# Fitting a nanobody to antibiotic biosynthesis monooxygenase

This site on a bacterial antibiotic biosynthesis monooxygenase poses a mixed chemical problem. One helix ends in a cluster of charged residues, while a second helix and the segments nearby present leucines, valines and prolines. A binder has to cover the nonpolar surface while accommodating the charges beside it.

Target sequence: MHAIYFRWKVASGHEQDFERAWQELTELIRAERGGLGSRLHRCADGHYFAYAQWPSELVWAVQPEPTARMAELRNQMRACAELVDGPLRGDVVADLLVSATPE

Starting nanobody: QVQLQESGGGLVQSGGSLRLSCAASRNISDFFLMGWYRQAPGNQRELVASINVLGRTFYVDSVKGRFTISRDIAENTVYLQMNSLNPEDTAVYYCKGRLVENLKLVQYWGKGTQVTVSS

Modelled complex:
């Protein structure tokens, strides 16, 4: 399993639009590209960070160009926020996460 | 090189059920994503459901609660159980698999199976 980290600075007043675009994009990545899900986090200073999972680095690396809808959602996120860190990537070597949300 | 073969299509009354099967010529655990797509006459082919390497599923809104995607690794087969069918589900249904071969993304389509739902 391969993990990816991103961090954005979201413009004040644009948080809901950013979160909506991020969520829809993440659902498409799960459905169409084989991503294993992601979690988005809001920080007190207007930053957001996300943790995402993929089956392997190779699966992530070979992904084709975004679809028109994925590109539009990325443009919507860029209109609300600046990517300030990432992608930081690594293979999972120990996984002790416990889900707070039941299946 | 890889073959996907759909079966289980046919004519069914509205409210009825069908189970589609997609048999693969290689181990389906090699696919990082498998799914069902459908194409009605005059429309683009659209995603219906997908299943990933962890067995996590995705459904488009129009089929949630009615359709179930599953897989049997021992049988090398992916299924689509379709319940509460309505005429808007009428389409050719295609199986799709995605994997990495020789450091490249490769995808395979089945030839499709017709599903016709009469009112």
């Amino acid at each position: 399993m391969h993990a990816i980290y991103f961090r954005w600075k979201v413009a004040s007043g644009h948080e809901q639009d950013f979160e909506r675009a991020w969520q829809e994009l993440t659902e498409l990545i799960r459905a169409e590209r084989g991503g294993l899900g992601s979690r988005l986090h809001r920080c007190a200073d207007g930053h957001y960070f996300a943790y995402a999972q993929w089956p392997s680095e190779l699966v992530w690396a070979v992904q084709p160009e975004p679809t028109a809808r994925m590109a539009e959602l990325r443009n919507q996120m860029r209109a609300c926020a600046e990517l300030v860190d990432g992608p930081l990537r690594g293979d999972v070597v120990a996984d002790l996460l416990v889900s707070a949300t039941p299946e | 090189q890889v073959q996907l073969q759909e079966s289980g299509g046919g004519l069914v009354q509205s409210g009825g059920s069908l189970r589609l099967s997609c048999a693969a010529s290689r181990n389906i655990s090699d696919f990082f994503l498998m799914g069902w797509y459908r194409q009605a006459p005059g429309n683009q082919r659209e995603l219906v459901a997908s299943i990933n390497v962890l067995g996590r599923t995705f459904y488009v809104d129009s089929v949630k609660g009615r359709f179930t995607i599953s897989r049997d690794i021992a049988e090398n087969t992916v299924y689509l159980q379709m319940n509460s069918l309505n005429p808007e589900d009428t389409a050719v249904y295609y199986c799709k698999g995605r994997l990495v071969e020789n450091l490249k993304l490769v995808q395979y389509w089945g030839k499709g199976t017709q599903v016709t739902v009469s009112s």

All structures and outcomes here come from computation, and none was measured in an experiment. Residues are numbered sequentially along each chain, not by an antibody scheme. Each step makes one or more swaps in the parent sequence, the best design so far. Residues belong to the nanobody unless marked as the target's, and CDR1 to CDR3 are its binding loops.

## The CDR2 side of the interface

Problem 1: Phe58 in CDR2 rests on target Ala31. What does Phe58Ala do?

Solution: Predicted affinity is higher, and the swap enters the parent sequence. Ala58 still touches target Ala31, which suggests that a methyl group is enough here and the ring is more bulk than the spot needs.

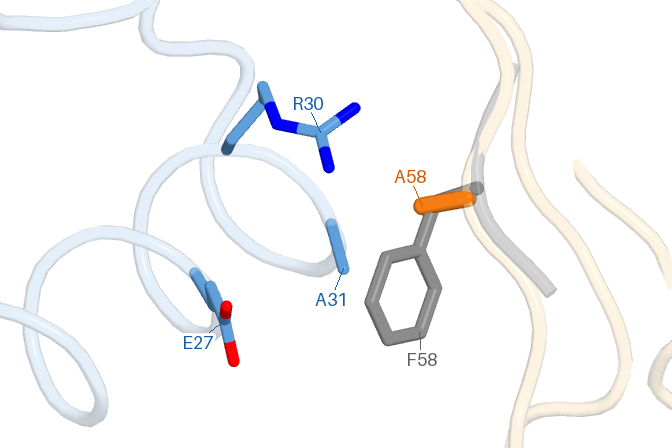
Phe58Ala is shown with the old side chain gray, the new one orange, and target Glu27, Arg30 and Ala31 blue. Dashes in these pictures mark polar contacts in a single prediction; the text goes by what most predictions agree on, which may be fewer bonds.

Problem 2: Val53 lies against target Leu36 and Pro55, while Val106 has no steady contact. What follows from Val53Tyr with Val106Ala?

Solution: The variant is predicted to bind more tightly, and both swaps carry forward. Tyr53 keeps both partners, though Asn52 loses its contact with target Leu36. The broad ring may cover this nonpolar patch better, but neither swap is tested alone.

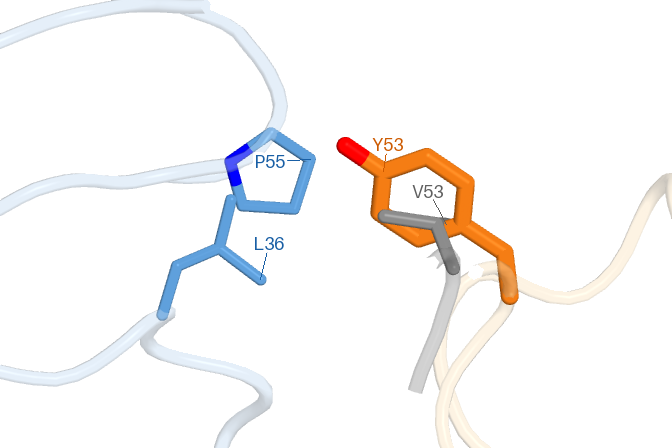
Val53Tyr appears beside target Leu36 and Pro55.

## CDR1 and CDR3 against the two helices

Problem 3: Phe32 in CDR1 covers target Gly34 and Val59, and Tyr53 covers target Leu36 and Pro55. How do Phe32Ser and Tyr53Met fare?

Solution: Predicted affinity is far lower, with no reliable binding geometry, so the parent sequence stays. Losing two rings probably removes too much packing surface.

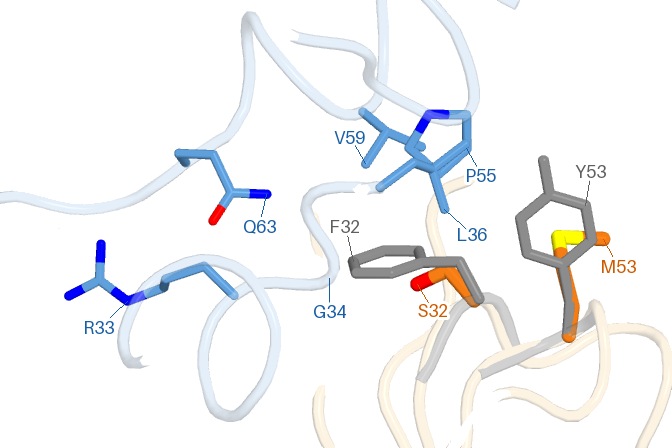
Phe32Ser and Tyr53Met are laid onto the earlier pose near target Gly34, Leu36, Pro55 and Val59.

Problem 4: Leu103 in CDR3 touches target Leu58. What happens with Leu103Lys?

Solution: Predicted affinity is about the same, and the swap is not kept. Lys103 also touches target Leu58, plausibly through its carbon chain while the charged tip stays in water.

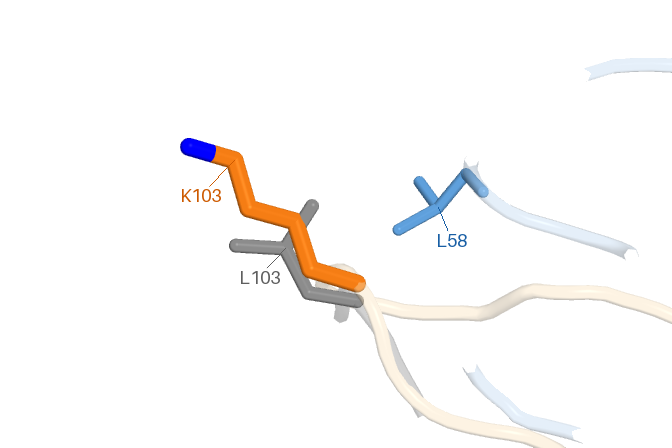
Leu103Lys is drawn with target Leu58.

Problem 5: Leu33 sits against target Glu32, Arg33 and Gly34, while Arg56 has no regular partner. What about Leu33Asp with Arg56Thr?

Solution: The pair is predicted to bind far more weakly and is dropped. No dependable pose emerges. Burying an aspartate near target Glu32 could be costly, although the loss of Arg56 may also matter.

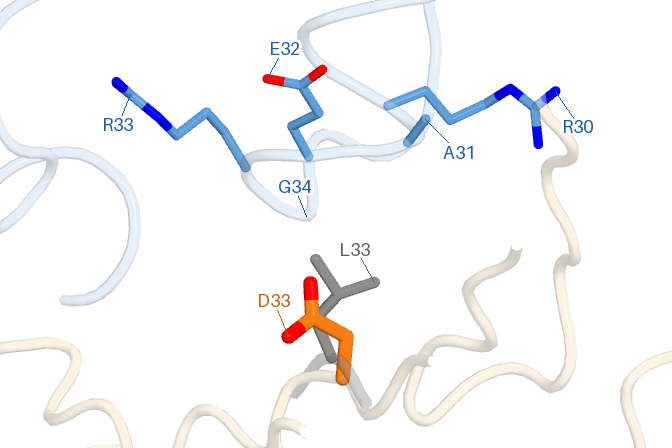
Leu33Asp is laid onto the earlier pose near target Glu32, Arg33 and Gly34.

Problem 6: Val100 meets target Leu58 and Val59, Leu103 meets target Leu58, and Gln107 makes no lasting contact. What do Val100Ile, Leu103Lys and Gln107Glu do together?

Solution: Predicted affinity hardly moves, and the parent sequence stands. Ile100 and Lys103 keep the same partners and Glu107 gains none, so the packing seems largely preserved.

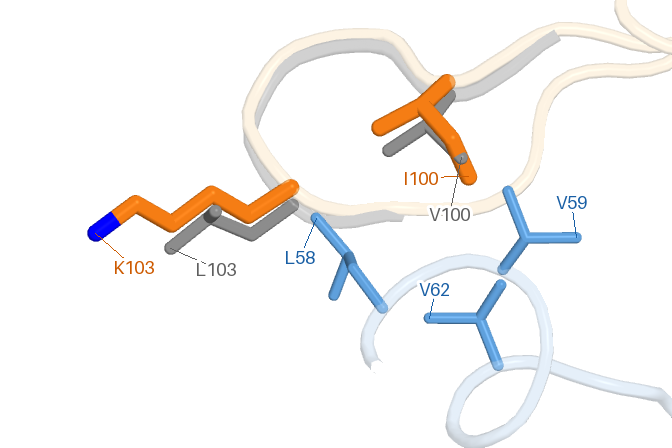
Val100Ile and Leu103Lys appear with target Leu58, Val59 and Val62.

Problem 7: Phe32 contacts target Gly34 and Val59, Arg56 has no steady partner, and Lys104 grazes target Val62. What comes of Phe32Leu, Arg56Gly and Lys104Leu?

Solution: Predicted affinity falls sharply, and none is kept. The nanobody cannot be placed with confidence. The lost ring, a more flexible CDR2 or the removal of two positive charges could each contribute.

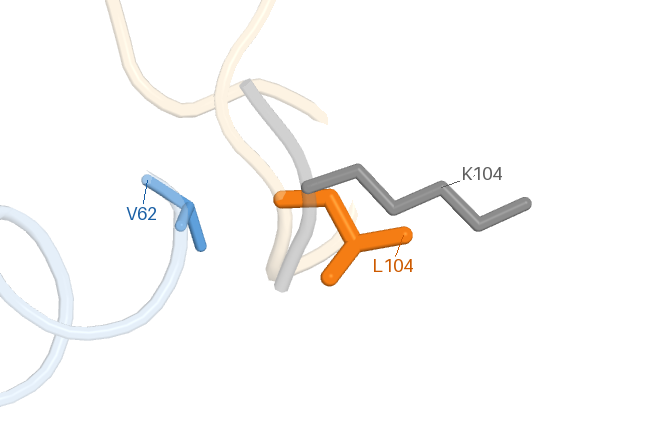
Lys104Leu is laid onto the earlier pose beside target Val62.

Problem 8: Leu105 nestles against target Val62 and Pro64. How does Leu105Lys compare?

Solution: It is predicted to bind much more weakly and is discarded. The pose becomes uncertain. Unlike position 103, this spot may enclose the side chain too closely for a charge to reach water.

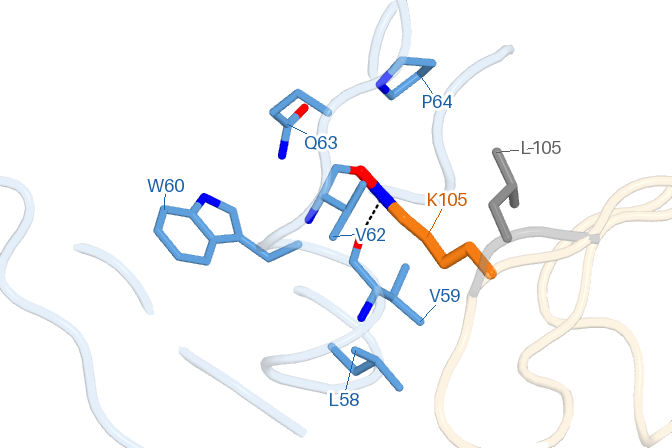
Leu105Lys is shown near target Val62, Gln63 and Pro64.

Problem 9: Ser50 hydrogen-bonds to the backbone of target Ala31, and Lys104 brushes target Val62. What is the effect of Ser50Met with Lys104Leu?

Solution: Predicted affinity is much lower, leaving the parent sequence in place. The model finds no convincing arrangement. Methionine cannot donate serine's hydrogen bond, but either swap could be responsible.

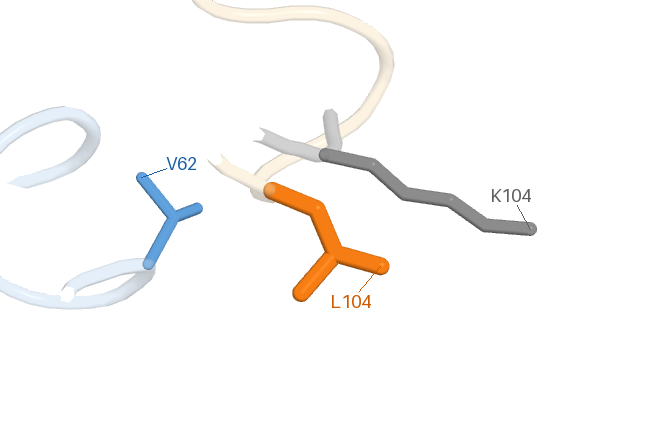
Target Val62 is drawn with Lys104Leu, overlaid on the earlier pose.

## Around target Gly34 and Val62

Problem 10: Phe32 lies on target Gly34 and Val59, and the backbone of Thr57 hydrogen-bonds to target Arg30. What do Phe32Tyr and Thr57Tyr change?

Solution: The variant is predicted to bind more weakly and is set aside. Both tyrosines retain the old contacts, and Tyr32 adds a hydrogen bond to target Gln63. The contacts do not explain the decline.

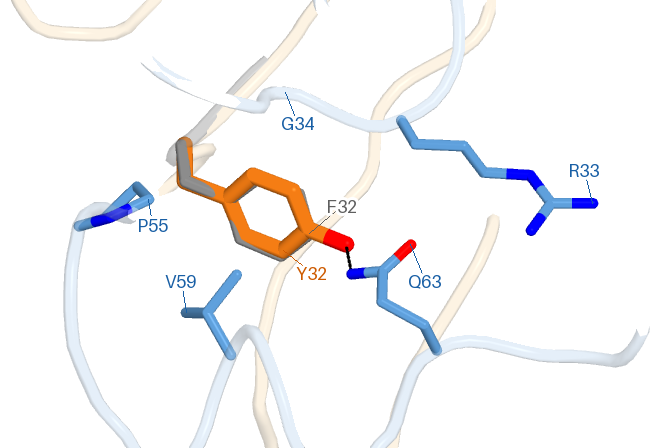
Phe32Tyr appears with target Gly34, Val59 and Gln63.

Problem 11: Ser50 and Arg98 hydrogen-bond to the target backbone at Ala31 and Glu32 respectively, with Arg98 also near target Arg33. Leu105 touches target Val62 and Pro64. How do Ser50Met, Arg98Tyr and Leu105Phe perform?

Solution: Predicted affinity drops steeply, and all three are rejected. No trustworthy pose remains. Lost hydrogen bonds and crowding are both plausible causes.

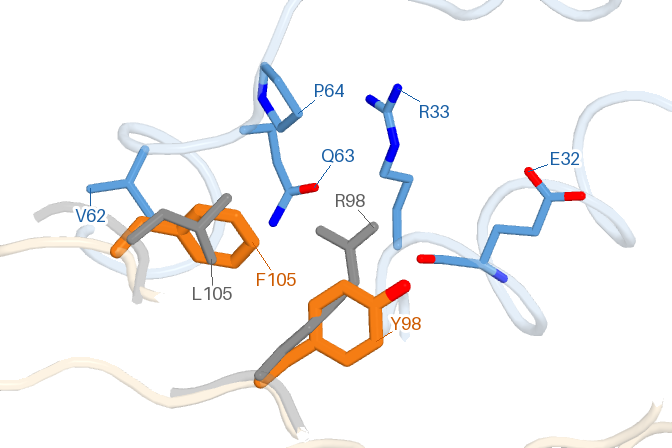
Leu105Phe and Arg98Tyr are overlaid on the earlier pose with target Glu32, Arg33, Val62 and Pro64.

Problem 12: Ala58 touches target Ala31, Lys104 skims target Val62, and Leu105 meets target Val62 and Pro64. What results from Ala58Gln, Lys104Trp and Leu105Met?

Solution: Binding is predicted to be far weaker, so nothing carries forward. The complex has no settled geometry. Glutamine may crowd the spot that suits alanine, but the two CDR3 swaps are equally suspect.

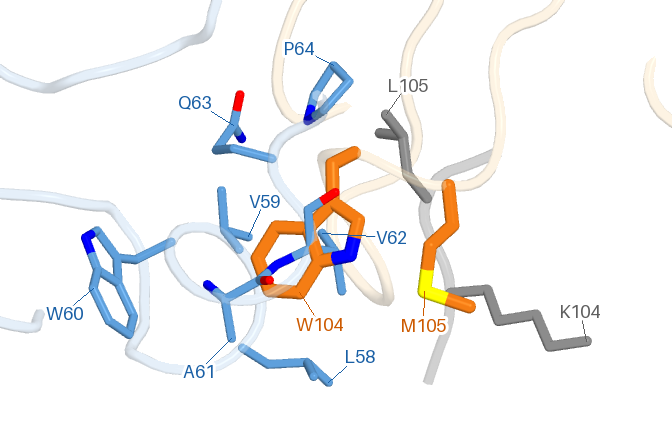
Leu105Met and Lys104Trp are overlaid on the earlier pose near target Val62 and Pro64.

Problem 13: Lys104 makes only glancing contact with target Val62. What does Lys104Leu do alone?

Solution: Predicted affinity is far lower, the pose is unreliable, and lysine stays. So slight a contact does not explain the loss; perhaps lysine supports the loop's shape. This swap alone could account for steps 7 and 9, which therefore say little about their other swaps.

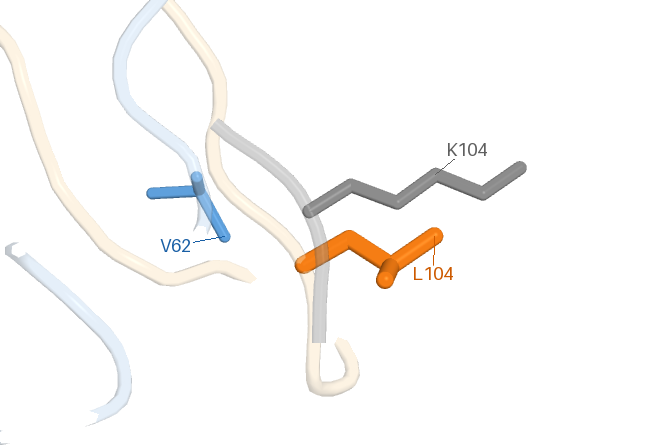
Lys104Leu is superimposed on the earlier pose next to target Val62.

Problem 14: The ring of Phe32 spans target Gly34 and Val59. What happens with Phe32Met?

Solution: This variant is predicted to bind much more weakly, and phenylalanine remains. No confident placement is found. Nonpolar character alone seems insufficient, possibly because a flat, rigid ring suits the backbone exposed at a glycine.

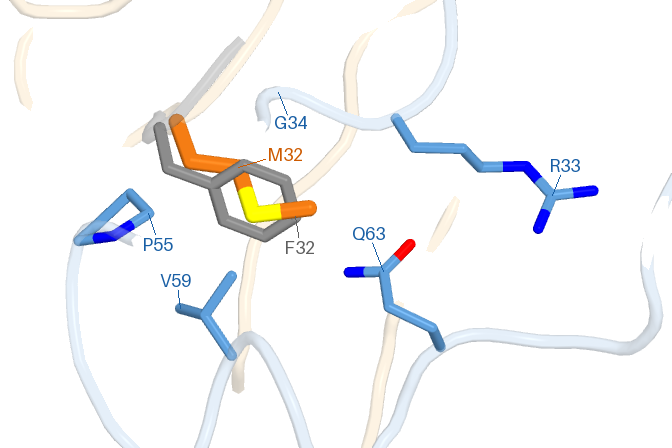
Phe32Met is drawn with target Gly34, Pro55 and Val59.

## Backbone contacts and their nonpolar neighbours

Problem 15: Thr57 bonds through its backbone to target Arg30, Val100 contacts target Leu58 and Val59, and Leu105 contacts target Val62 and Pro64. What about Thr57Trp, Val100Pro and Leu105Met?

Solution: A large fall in predicted affinity leaves the parent sequence unchanged. The binding mode is uncertain. Proline may distort CDR3, though its effect cannot be separated from the others.

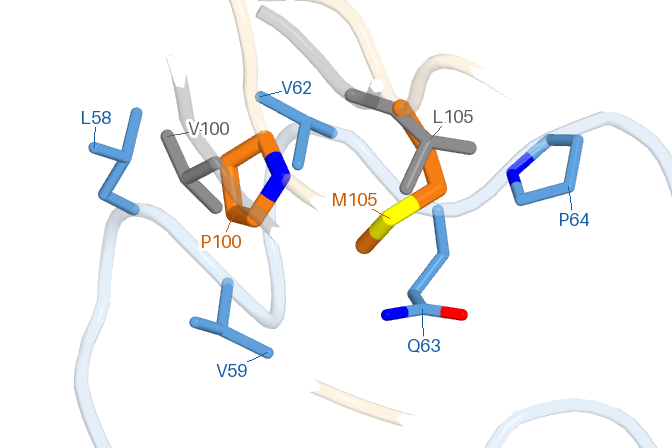
Val100Pro and Leu105Met appear near target Leu58, Val59, Val62 and Pro64.

Problem 16: Phe32 covers target Gly34 and Val59, Leu33 covers target Glu32 through Gly34, and Leu105 covers target Val62 and Pro64. How do Phe32Tyr, Leu33Met and Leu105Val fare?

Solution: Predicted affinity is much lower, and the set is dropped. No clear pose survives these chemically modest swaps, hinting that exact shape matters at one or more of the positions.

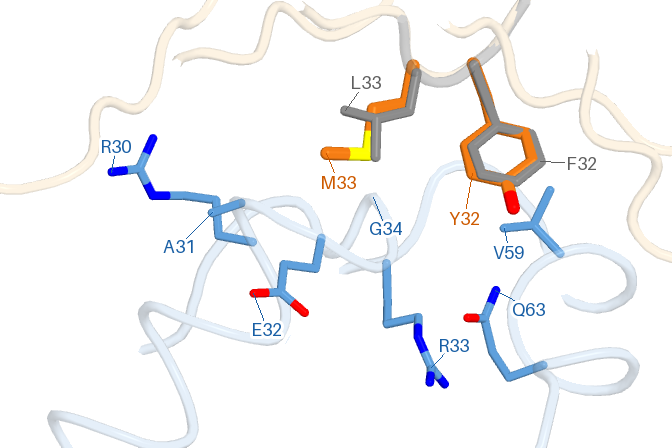
Leu33Met and Phe32Tyr are shown with target Glu32, Arg33, Gly34 and Val59.

Problem 17: Phe32 rests on target Gly34 and Val59, Ser50 bonds to the backbone of target Ala31, and Leu103 touches target Leu58. What follows from Phe32Trp, Ser50Trp and Leu103Met?

Solution: The design is predicted to bind far more weakly and is not adopted. Its position on the target is unresolved. Either tryptophan may be too large for the available space.

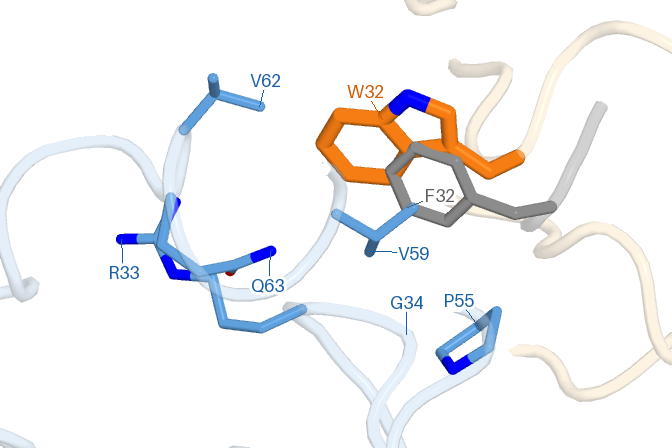
Phe32Trp appears among target Gly34, Val59 and Gln63.

Problem 18: Arg98 hydrogen-bonds to the backbone of target Glu32 and lies close to target Arg33. Leu103 touches target Leu58, and Gln107 has no steady contact. What do Arg98Leu, Leu103Lys and Gln107Glu do?

Solution: Predicted affinity is higher, and all three join the parent sequence. Leu98 only grazes target Glu32, Lys103 holds the contact with target Leu58, and framework Leu47 now reaches target Glu32. Relieving repulsion between the two arginines may outweigh the lost hydrogen bond. Step 6, which includes the other two swaps and changes little, supports this reading, though Arg98Leu is never tested alone.

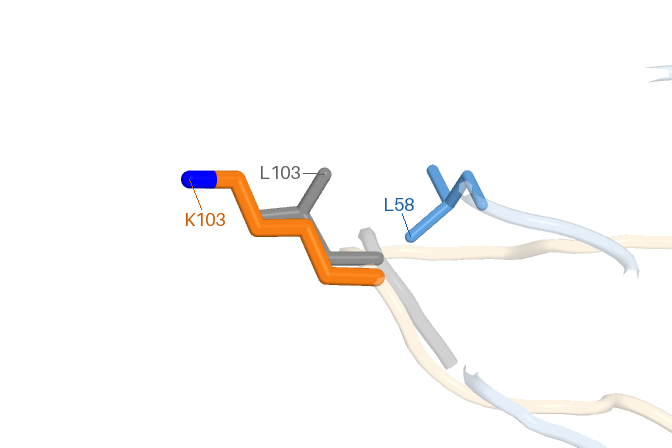
Leu103Lys is shown beside target Leu58.

Problem 19: Ser50 hydrogen-bonds to the backbone of target Ala31, and Leu54 lightly touches target Leu36. What comes of Ser50Trp with Leu54Trp?

Solution: The pair is predicted to bind much more weakly, and neither is kept. No reliable complex is modelled. Bulk at position 50 may block a close approach to the target backbone, but every swap there comes with others.

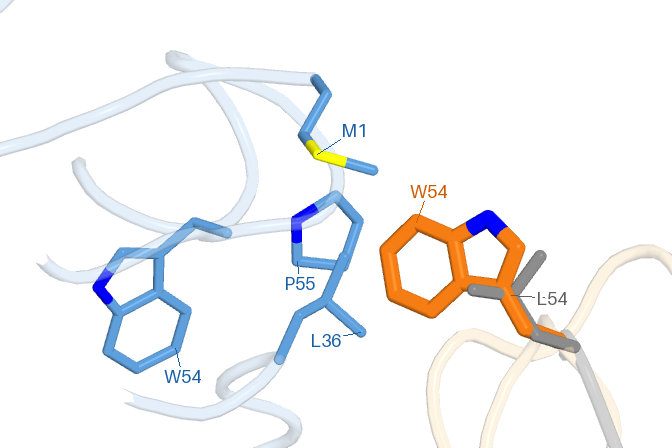
Leu54Trp is overlaid on the earlier pose near target Leu36, Trp54 and Pro55.

## The whole interface

The best design comes from step 18 and carries Val53Tyr, Phe58Ala, Arg98Leu, Leu103Lys, Val106Ala and Gln107Glu. Its predicted affinity is far higher than that of the starting nanobody, and its interface is modelled with confidence.

Final sequence: QVQLQESGGGLVQSGGSLRLSCAASRNISDFFLMGWYRQAPGNQRELVASINYLGRTAYVDSVKGRFTISRDIAENTVYLQMNSLNPEDTAVYYCKGLLVENKKLAEYWGKGTQVTVSS

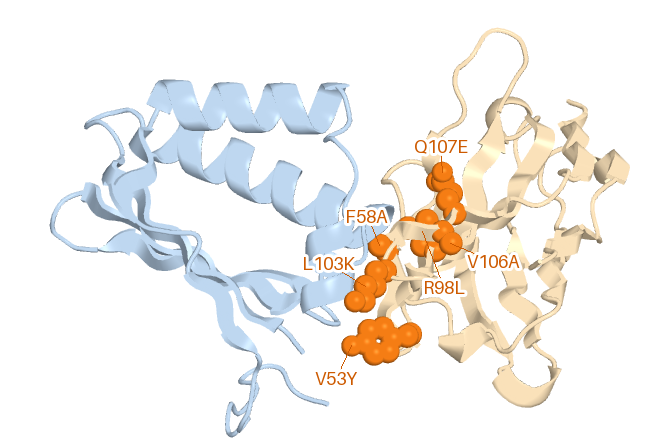
The final complex shows the target in pale blue and the nanobody in pale orange, with side chains that differ from the start as orange spheres.

The predictions favor closely fitted nonpolar side chains against this target. The clearest cases are Phe32 on target Gly34 and Val59, and Leu105 on target Val62 and Pro64. Combined swaps also point, less firmly, to Leu33 over the end of the charged helix and Tyr53 on target Leu36 and Pro55. Near target Ala31, small residues are preferred: alanine at 58 and probably the hydrogen-bonding serine at 50, with the backbone of Thr57 holding target Arg30 alongside. Around target Leu58 there is more freedom, with valine or isoleucine accepted at 100 and leucine or lysine at 103.

The predictions also favor keeping Lys104 despite its slight contact, and probably an uncharged leucine at 98, away from any repulsion with target Arg33. They argue against removing the ring at 32, placing a charge at 105 and, more tentatively, introducing an acid at 33 or bulk at 50.